Mutants of a minibinder against a Burkholderiales general stress protein

Target sequence: MQDATRGTPSDNESSTEQDLSGPAAARKIADLVAAGDSCFFCTFSMSSELHARPMTVTEVEEGGVLWFFTEVDSLKNIELDRDPRVTLFFKEGDNAGHLKLDGTTTIVTDQATIHRLWSPKLRAWFTEGENDPRISLLRVDPVSGEYWDNRHGSAVAGIKMLFGAITGQRVDEGVHGNLKL

Starting binder sequence, 92 residues: LSLKEFNILAAFPLKIKGVTVTVQFENPPPPKLTKEDKGDFVFMMIEEALKNPPDYKPGEKVELSEEEEKEFFKLLDQLEEQFEELEKKEKQ

This is the structural model for those sequences.
């Protein structure tokens, strides 16, 4: 019942890291991501270019599967047909947390799924409603990720972090971990 | 890359330490983001893009040259303008 450790106080004995796998990782994704959340959706072009665009999550399933509406002729759909890998970046509201998810994407166009996920506000873009021929869905099955909950405000947020704050506090504050599904 | 051919409303390439990250706007429109949110997203994308650059070392602080810093702030200003334009489209 001895604390085995008078060891090193400074590095691996920080209690801030919680790696999660399987169903626990899926629950964490569903806890961190909600329908209506913004993310940057990153696809891989040919060569060395990363293409990213902000997108809105339509639905998060209990298994961590994410759904998005997009247009069938978009560049991202062309890139995903060639390479279905995606990286998603989420920022959690005002609490300065973030989530990086790596996953694989399936392009889905069947009408039953579009009907299930449709909401009337999408008519501003898909003016023919849920039968609009421009509609494409993206289903993202998560594979792995990394999350960070910063309990002390915006230490990892904003432009200042870019200039040497590579989160000088990132490993010493909040909860951080890897996700494996 | 042809923006109109691929239904891209706007694209903003940012080149940091030899890695190019291109931020794009497409339909449907993105949600409203604060200036801090935009900065955080761009920062996270830069971190991910830099994990395997020729000169990045794990745990090393990312420092930008004066020119890279100017390009980063220029990108953030452009992103704010584009989100404002998308908001105007949603009011129609």
């Amino acid at each position: 019942m001895q604390d085995a450790t008078r060891g090193t106080p400074s590095d691996n004995e920080s209690s801030t890291e919680q790696d999660l796998s399987g169903p626990a990782a899926a629950r964490k994704i569903a806890d961190l991501v909600a329908a209506g959340d913004s993310c940057f959706f990153c696809t891989f072009s040919m060569s060395s270019e990363l293409h990213a665009r902000p997108m809105t999550v339509t639905e998060v399933e209990e298994g961590g599967v994410l759904w998005f509406f997009t247009e069938v002729d978009s560049l991202k759909n062309i890139e995903l047909d060639r390479d279905p890998r995606v990286t998603l970046f989420f920022k959690e509201g005002d609490n300065a947390g973030h989530l990086k998810l790596d996953g694989t994407t399936t392009i889905v166009t069947d009408q039953a799924t579009i009907h299930r996920l449709w909401s009337p506000k999408l008519r501003a873009w898909f003016t023919e409603g849920e039968n609009d021929p421009r509609i494409s869905l993206l289903r993202v099955d998560p594979v792995s990720g990394e999350y960070w909950d910063n309990r002390h405000g915006s230490a990892v947020a904003g432009i200042k972090m870019l200039f040497g704050a590579i989160t000088g506090q990132r490993v010493d504050e909040g909860v951080h971990g890897n996700l494996k599904l | 890359l042809s923006l109109k051919e691929f239904n891209i409303l706007a694209a903003f390439p940012l080149k940091i330490k030899g890695v190019t990250v291109t931020v794009q706007f497409e339909n449907p429109p993105p949600p409203k983001l604060t200036k801090e949110d935009k900065g955080d997203f761009v920062f996270m994308m830069i971190e991910e893009a830099l994990k395997n650059p020729p000169d990045y070392k794990p745990g090393e602080k990312v420092e930008l040259s004066e020119e890279e810093e100017k390009e980063f702030f220029k990108l953030l200003d452009q992103l704010e303008e584009q989100f404002e334009e998308l908001e105007k489209k949603e009011k129609q």

The target was a general stress protein with an FMN-binding split barrel domain. In the starting model, the binder's second strand paired with the backbone of target Leu50 and Ala52, and the following loop reached target Trp125 and Phe126. The binder's first helix covered target Phe40, Phe89 and Lys91, while its second met target Ile159, Leu162 and Phe163.

All structures and outcomes came from predicting and scoring complexes, with nothing measured. Each binder mutant was compared with the template, the best design up to that point.

Glu26 to Asn, in the second strand, gave a poorer predicted binder. The glutamate had formed salt bridges with target Arg53 and Lys76, and the mutant could not be placed reliably. A shorter, neutral amide probably suited this basic patch less well.

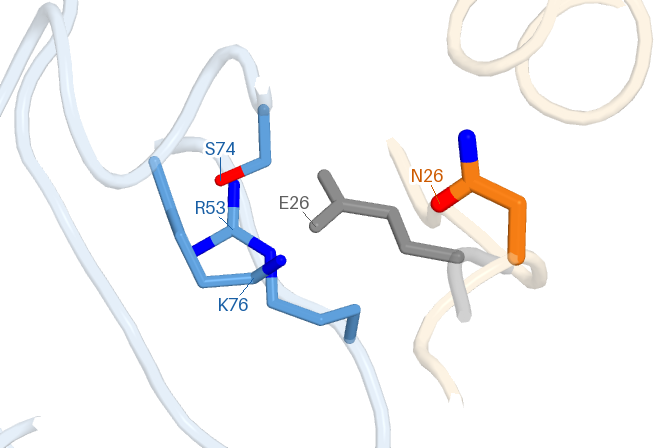
Glu26 to Asn, with the old side chain gray, the new one orange, and target Arg53, Ser74 and Lys76 blue. These views use one predicted model apiece and draw its polar contacts as dashes; the text counts only contacts that most of the models share.

Thr22 to His with Phe72 to Trp underperformed in silico. Thr22 had made backbone hydrogen bonds to target Leu50 and Ala52, while Phe72, in the second helix, had rested against target Leu162. Both replacements added bulk, but the binding mode became uncertain and neither could be singled out.

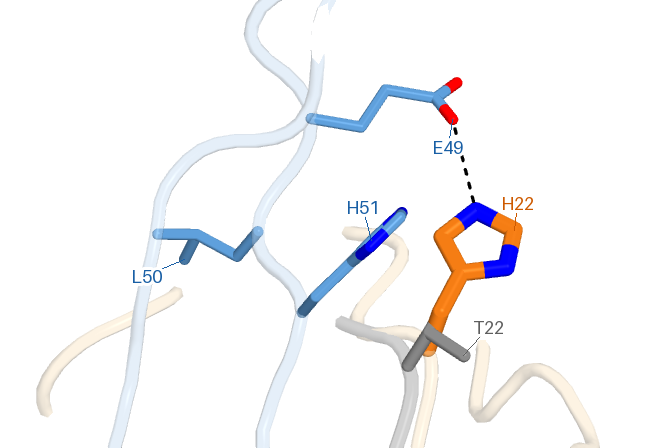
Thr22 to His beside target Glu49, Leu50 and His51.

Asn27 to Phe with Glu36 to Asn was far inferior by the score. Loop residue Asn27 had touched target Trp125, whereas Glu36, in the first helix, had no regular partner on the target. No dependable complex emerged to explain the drop.

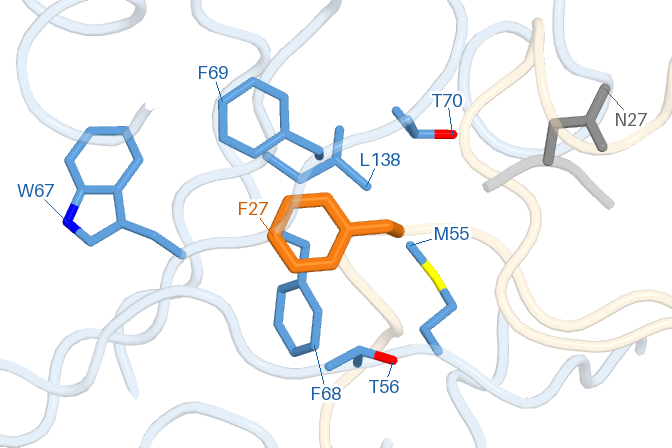
Asn27 to Phe, overlaid on the template's pose, near target Met55, Thr56, Phe69 and Thr70.

Glu47 to Trp, in the first helix, was predicted to destabilize the complex. The glutamate had only grazed target Ile166, and the mutant's placement was doubtful, so the contacts offered little explanation.

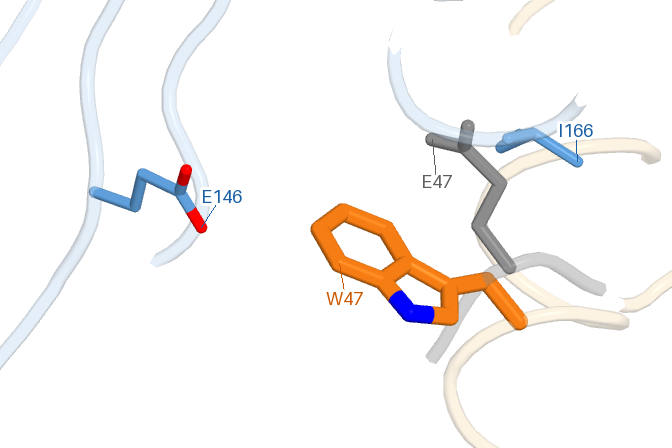
Glu47 to Trp with target Glu146 and Ile166.

Val23 to Asn with Lys61 to Glu was a much poorer predicted binder. Val23 had pressed against target Phe40 from the paired strand, while loop residue Lys61 had merely brushed target Ile166. The mutant found no convincing orientation. A polar amide beside the aromatic ring was a plausible cause, though the charge reversal could have contributed.

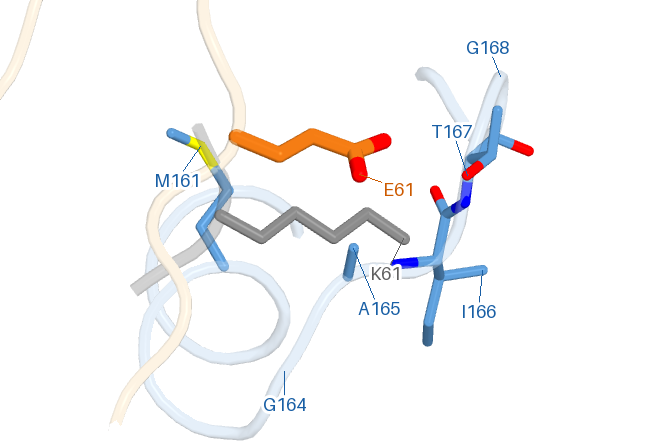
Lys61 to Glu near target Ala165, Ile166 and Thr167.

Phe41 to Gly with Glu60 to Phe was predicted to be severely damaging. Phe41 had nestled among target Cys39, Phe40, Phe89, Phe90 and Lys91; loop residue Glu60 had no lasting contact. The mutant's model was unreliable, but glycine presumably emptied a central hydrophobic site and may have loosened the first helix.

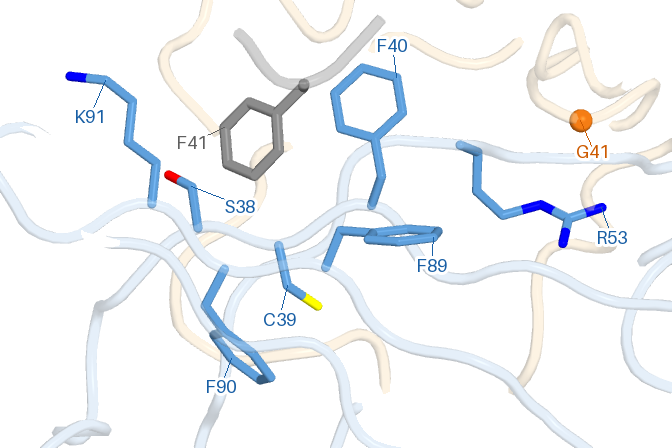
Phe41 to Gly, overlaid on the template's pose, with target Cys39, Phe40, Phe89, Phe90 and Lys91.

Pro28 to Met with Asp37 to Glu was a much better predicted binder. Pro28 had lain against target Trp125 and Phe126; methionine kept the latter and reached target Phe69. In the first helix, Glu37 still touched target Lys91 but lacked the aspartate's salt bridge. A longer, flexible nonpolar side chain may have fitted the aromatic patch better, although neither mutation was tested alone. This mutant replaced the starting design as the template.

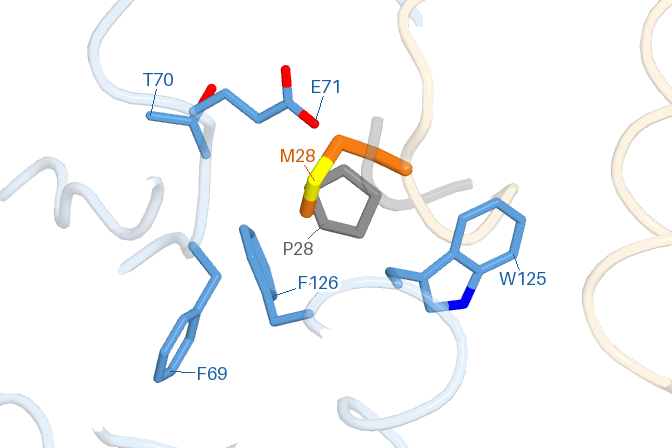
Pro28 to Met among target Phe69, Thr70, Trp125 and Phe126.

Phe43 to Val with Glu47 to Asn, both in the first helix, greatly underperformed in silico. Position 43 traded target Ile166 for Leu162 and Phe163, and Asn47 gained a hydrogen bond to the backbone of target Leu162. However, the binder shifted, and its Thr20 lost backbone bonds to target Ser48 and Leu50. Frayed strand pairing may have outweighed the gains.

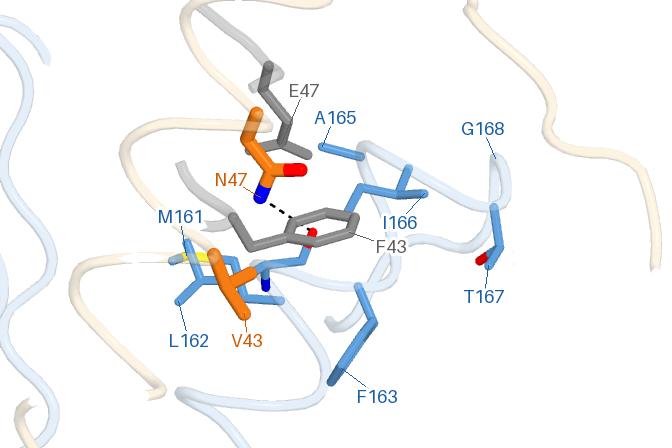
Phe43 to Val and Glu47 to Asn beside target Leu162, Phe163 and Ile166.

Phe72 to Ala with Glu90 to Ile, both in the second helix, was predicted to destabilize the complex strongly. Position 72 had no persistent contact in either this template or the mutant, while Ile90 gave up the glutamate's contact with target Trp125. Binder Thr20 again lost its backbone bonds. Removing the ring might have disturbed the binder's own packing, but the cause remained unclear.

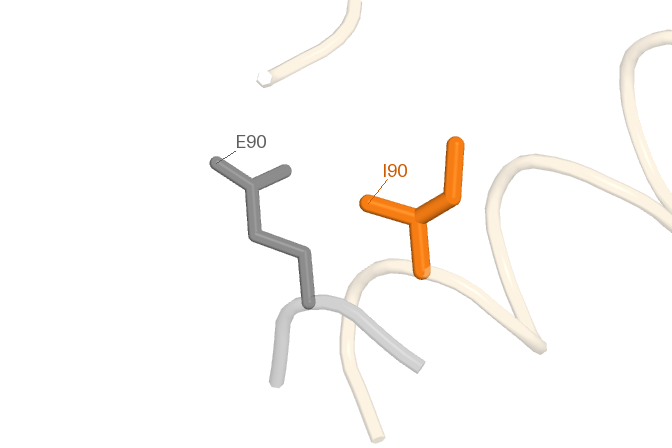
Glu90 to Ile, with the old binder superimposed on the new pose and no target residue near enough to draw.

Thr22 to Val with Gln24 to Ile was markedly inferior by the score. Both strand positions kept their backbone bonds, and Val22 added contact with target Glu49 and His51. Ile24 leaned on target His51 and Arg53 without the glutamine's hydrogen bonds to them, and the binder moved. This polar face of the target strand seemed to prefer polar partners.

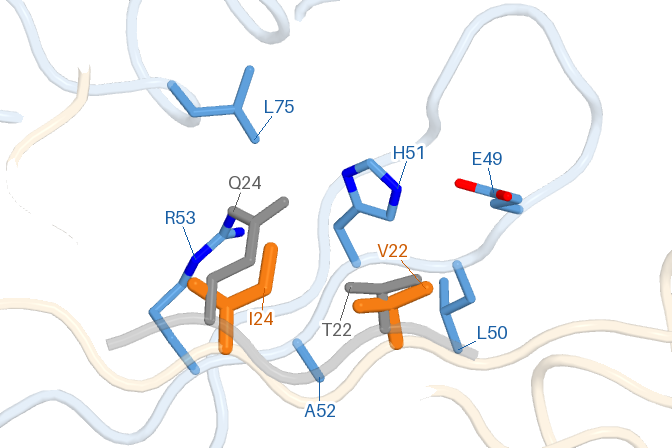
Thr22 to Val and Gln24 to Ile along target Glu49 through Arg53.

Gln24 to Glu was predicted to be tolerated, ranking about level with the template. Glutamate kept the hydrogen bond to target His51 and the backbone bond to target Ala52, and met target Arg53 through a salt bridge. One polar interaction apparently stood in for another. The template retained Gln24.

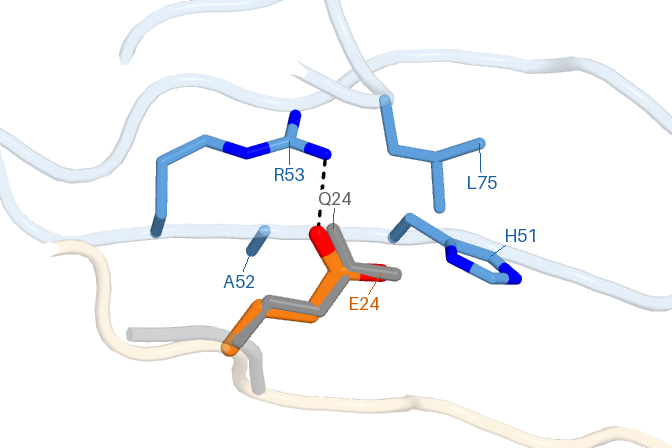
Gln24 to Glu with target His51, Ala52 and Arg53.

Ile8 to Thr with Glu26 to Trp gave a far poorer predicted binder. Loop position 8 lost its hold on target Leu75. Trp26 spread across target Arg53, Met55, Thr70, Glu71 and Lys76, but the salt bridge to that lysine vanished and the binder was displaced. Broader contact seemingly could not repay the loss of a charge pair and a hydrophobic contact.

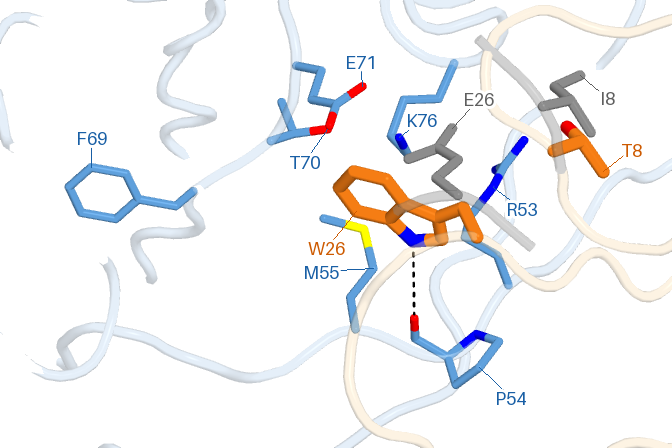
Ile8 to Thr and Glu26 to Trp, with target Arg53, Met55, Glu71 and Lys76.

Phe6 to Lys with Phe73 to Lys was predicted to be damaging. Loop residue Phe6 had covered target Leu75 and Ile78, of which lysine kept only the leucine. In the second helix, position 73 lost a faint contact with target Gly164. The charge at position 6 was probably a poor match for that aliphatic surface.

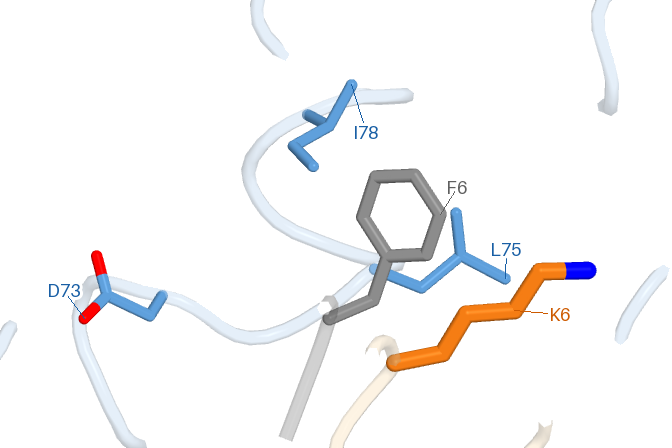
Phe6 to Lys near target Asp73, Leu75 and Ile78.

Leu33 to Phe with Lys38 to Leu outperformed the template in silico. Loop residue Leu33 had contacted target Ser38 and Phe40, and its replacement stayed on the latter. In the first helix, binder Leu38 settled against that same ring, which the lysine had only skimmed. Fuller hydrophobic cover of target Phe40 plausibly helped, even though binder Met28 lost contact with target Phe69 and Phe126. Both mutations entered the template.

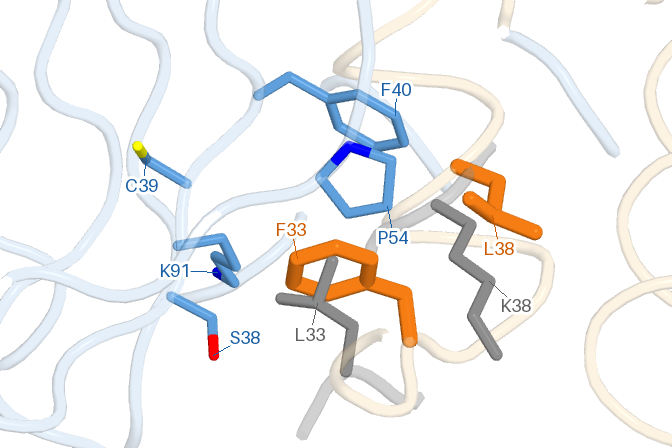
Leu33 to Phe and Lys38 to Leu around target Ser38, Cys39 and Phe40.

Pro31 to Ile with Phe72 to Tyr was far inferior by the score. Pro31 had sat against target Ser38 and Pro54, and in this template Phe72 touched target Ile166. The mutant's position on the target was unresolved. Lost loop rigidity or a hydroxyl in nonpolar surroundings could each have been responsible.

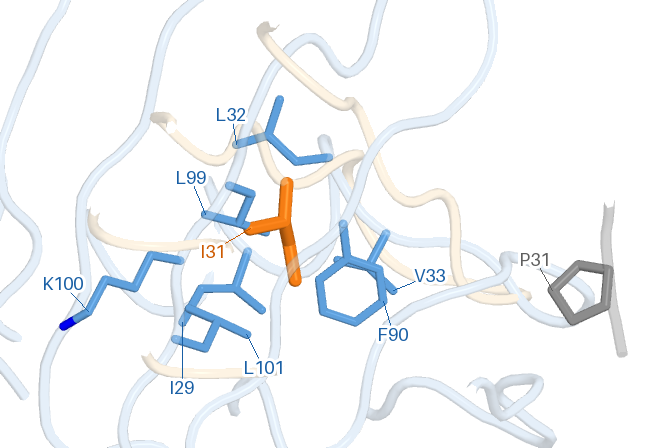
Pro31 to Ile, overlaid on the template's pose, with target Phe90, Leu99, Lys100 and Leu101.

Pro53 to His, in the loop after the first helix, was predicted to be advantageous. Proline had scarcely reached target Ser48 and histidine had no consistent partner, so local contacts did not explain the gain. The effect may have been indirect: binder Met28 regained target Phe126, while binder Pro31 and Phe33 picked up target Met55 and Cys39, respectively. His53 was carried forward.

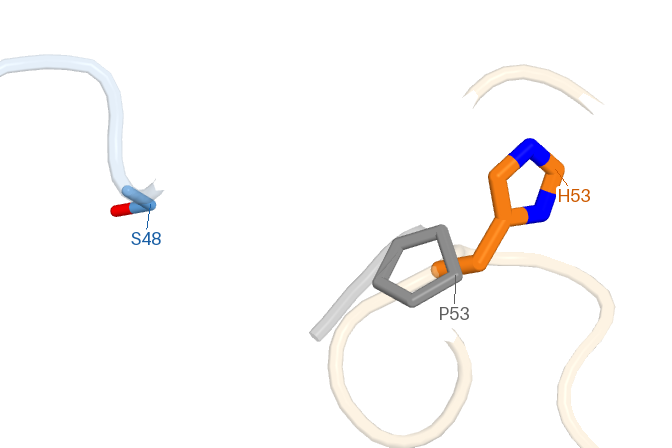
Pro53 to His near target Ser48.

Val23 to Asp was predicted to destabilize the complex severely. The valine's contact with target Phe40 disappeared, and the strand slipped in register, with binder Thr20 now bonding to target Ala52. Binder Phe6 also left target Leu75 and Ile78. Together with the earlier asparagine mutant, this suggested that position 23 needed a nonpolar side chain.

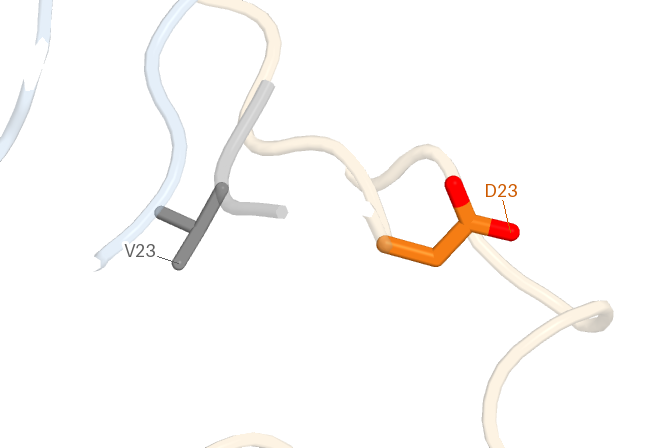
Val23 to Asp, with the old binder superimposed on the new pose and no target residue within drawing range.

Thr20 to Asn performed about as well as the template in silico. Both residues touched target Glu49 and bonded to the backbone of target Leu50, so the main chain probably mattered more here than the choice of small polar side chain. Thr20 was kept.

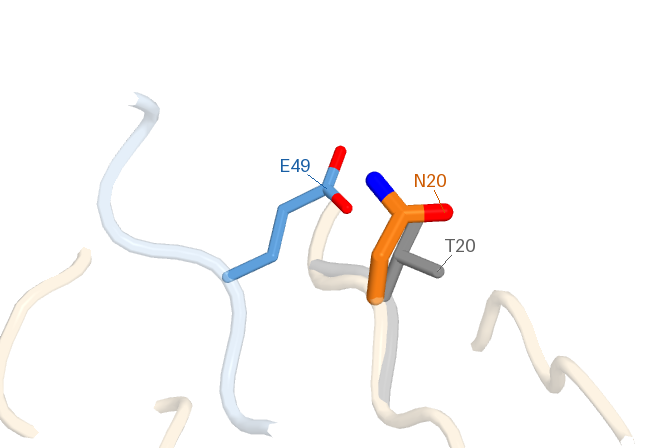
Thr20 to Asn beside target Glu49.

The best design overall carried Pro28 to Met, Leu33 to Phe, Asp37 to Glu, Lys38 to Leu and Pro53 to His. It was a far better predicted binder than the start, with a confidently modelled interface.

Final binder sequence: LSLKEFNILAAFPLKIKGVTVTVQFENMPPPKFTKEELGDFVFMMIEEALKNHPDYKPGEKVELSEEEEKEFFKLLDQLEEQFEELEKKEKQ

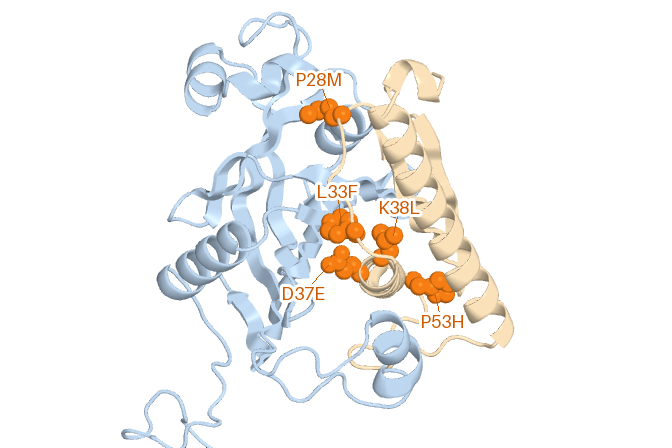
The final complex, with the target pale blue, the binder pale orange, and side chains that differ from the start as orange spheres.

The predictions favored a binder strand paired in register with target Leu50 and Ala52. Along it, they preferred nonpolar Val23 against target Phe40, glutamine or glutamate at position 24 for target His51 and Arg53, and acidic Glu26 for target Arg53 and Lys76.

Around that strand they favored hydrophobic cover. Binder Phe33, Leu38, Phe41 and Met45 surrounded target Phe40, with the last two also reaching target Phe89. Binder Met28 met target Phe69, Trp125 and Phe126, and binder Phe6 and Ile8 covered target Leu75. Histidine was preferred to proline at binder position 53 despite lacking a regular target contact.

The clearest things to avoid in the binder, judged from single mutations, were aspartate at 23, loss of the acid at 26 and tryptophan at 47. Paired mutations argued, less specifically, against making positions 22 and 24 nonpolar, making 6 or 8 polar, or replacing Pro31, Phe41 or Phe72. New contacts did not improve the predicted complex when they came with a shift of the whole binder.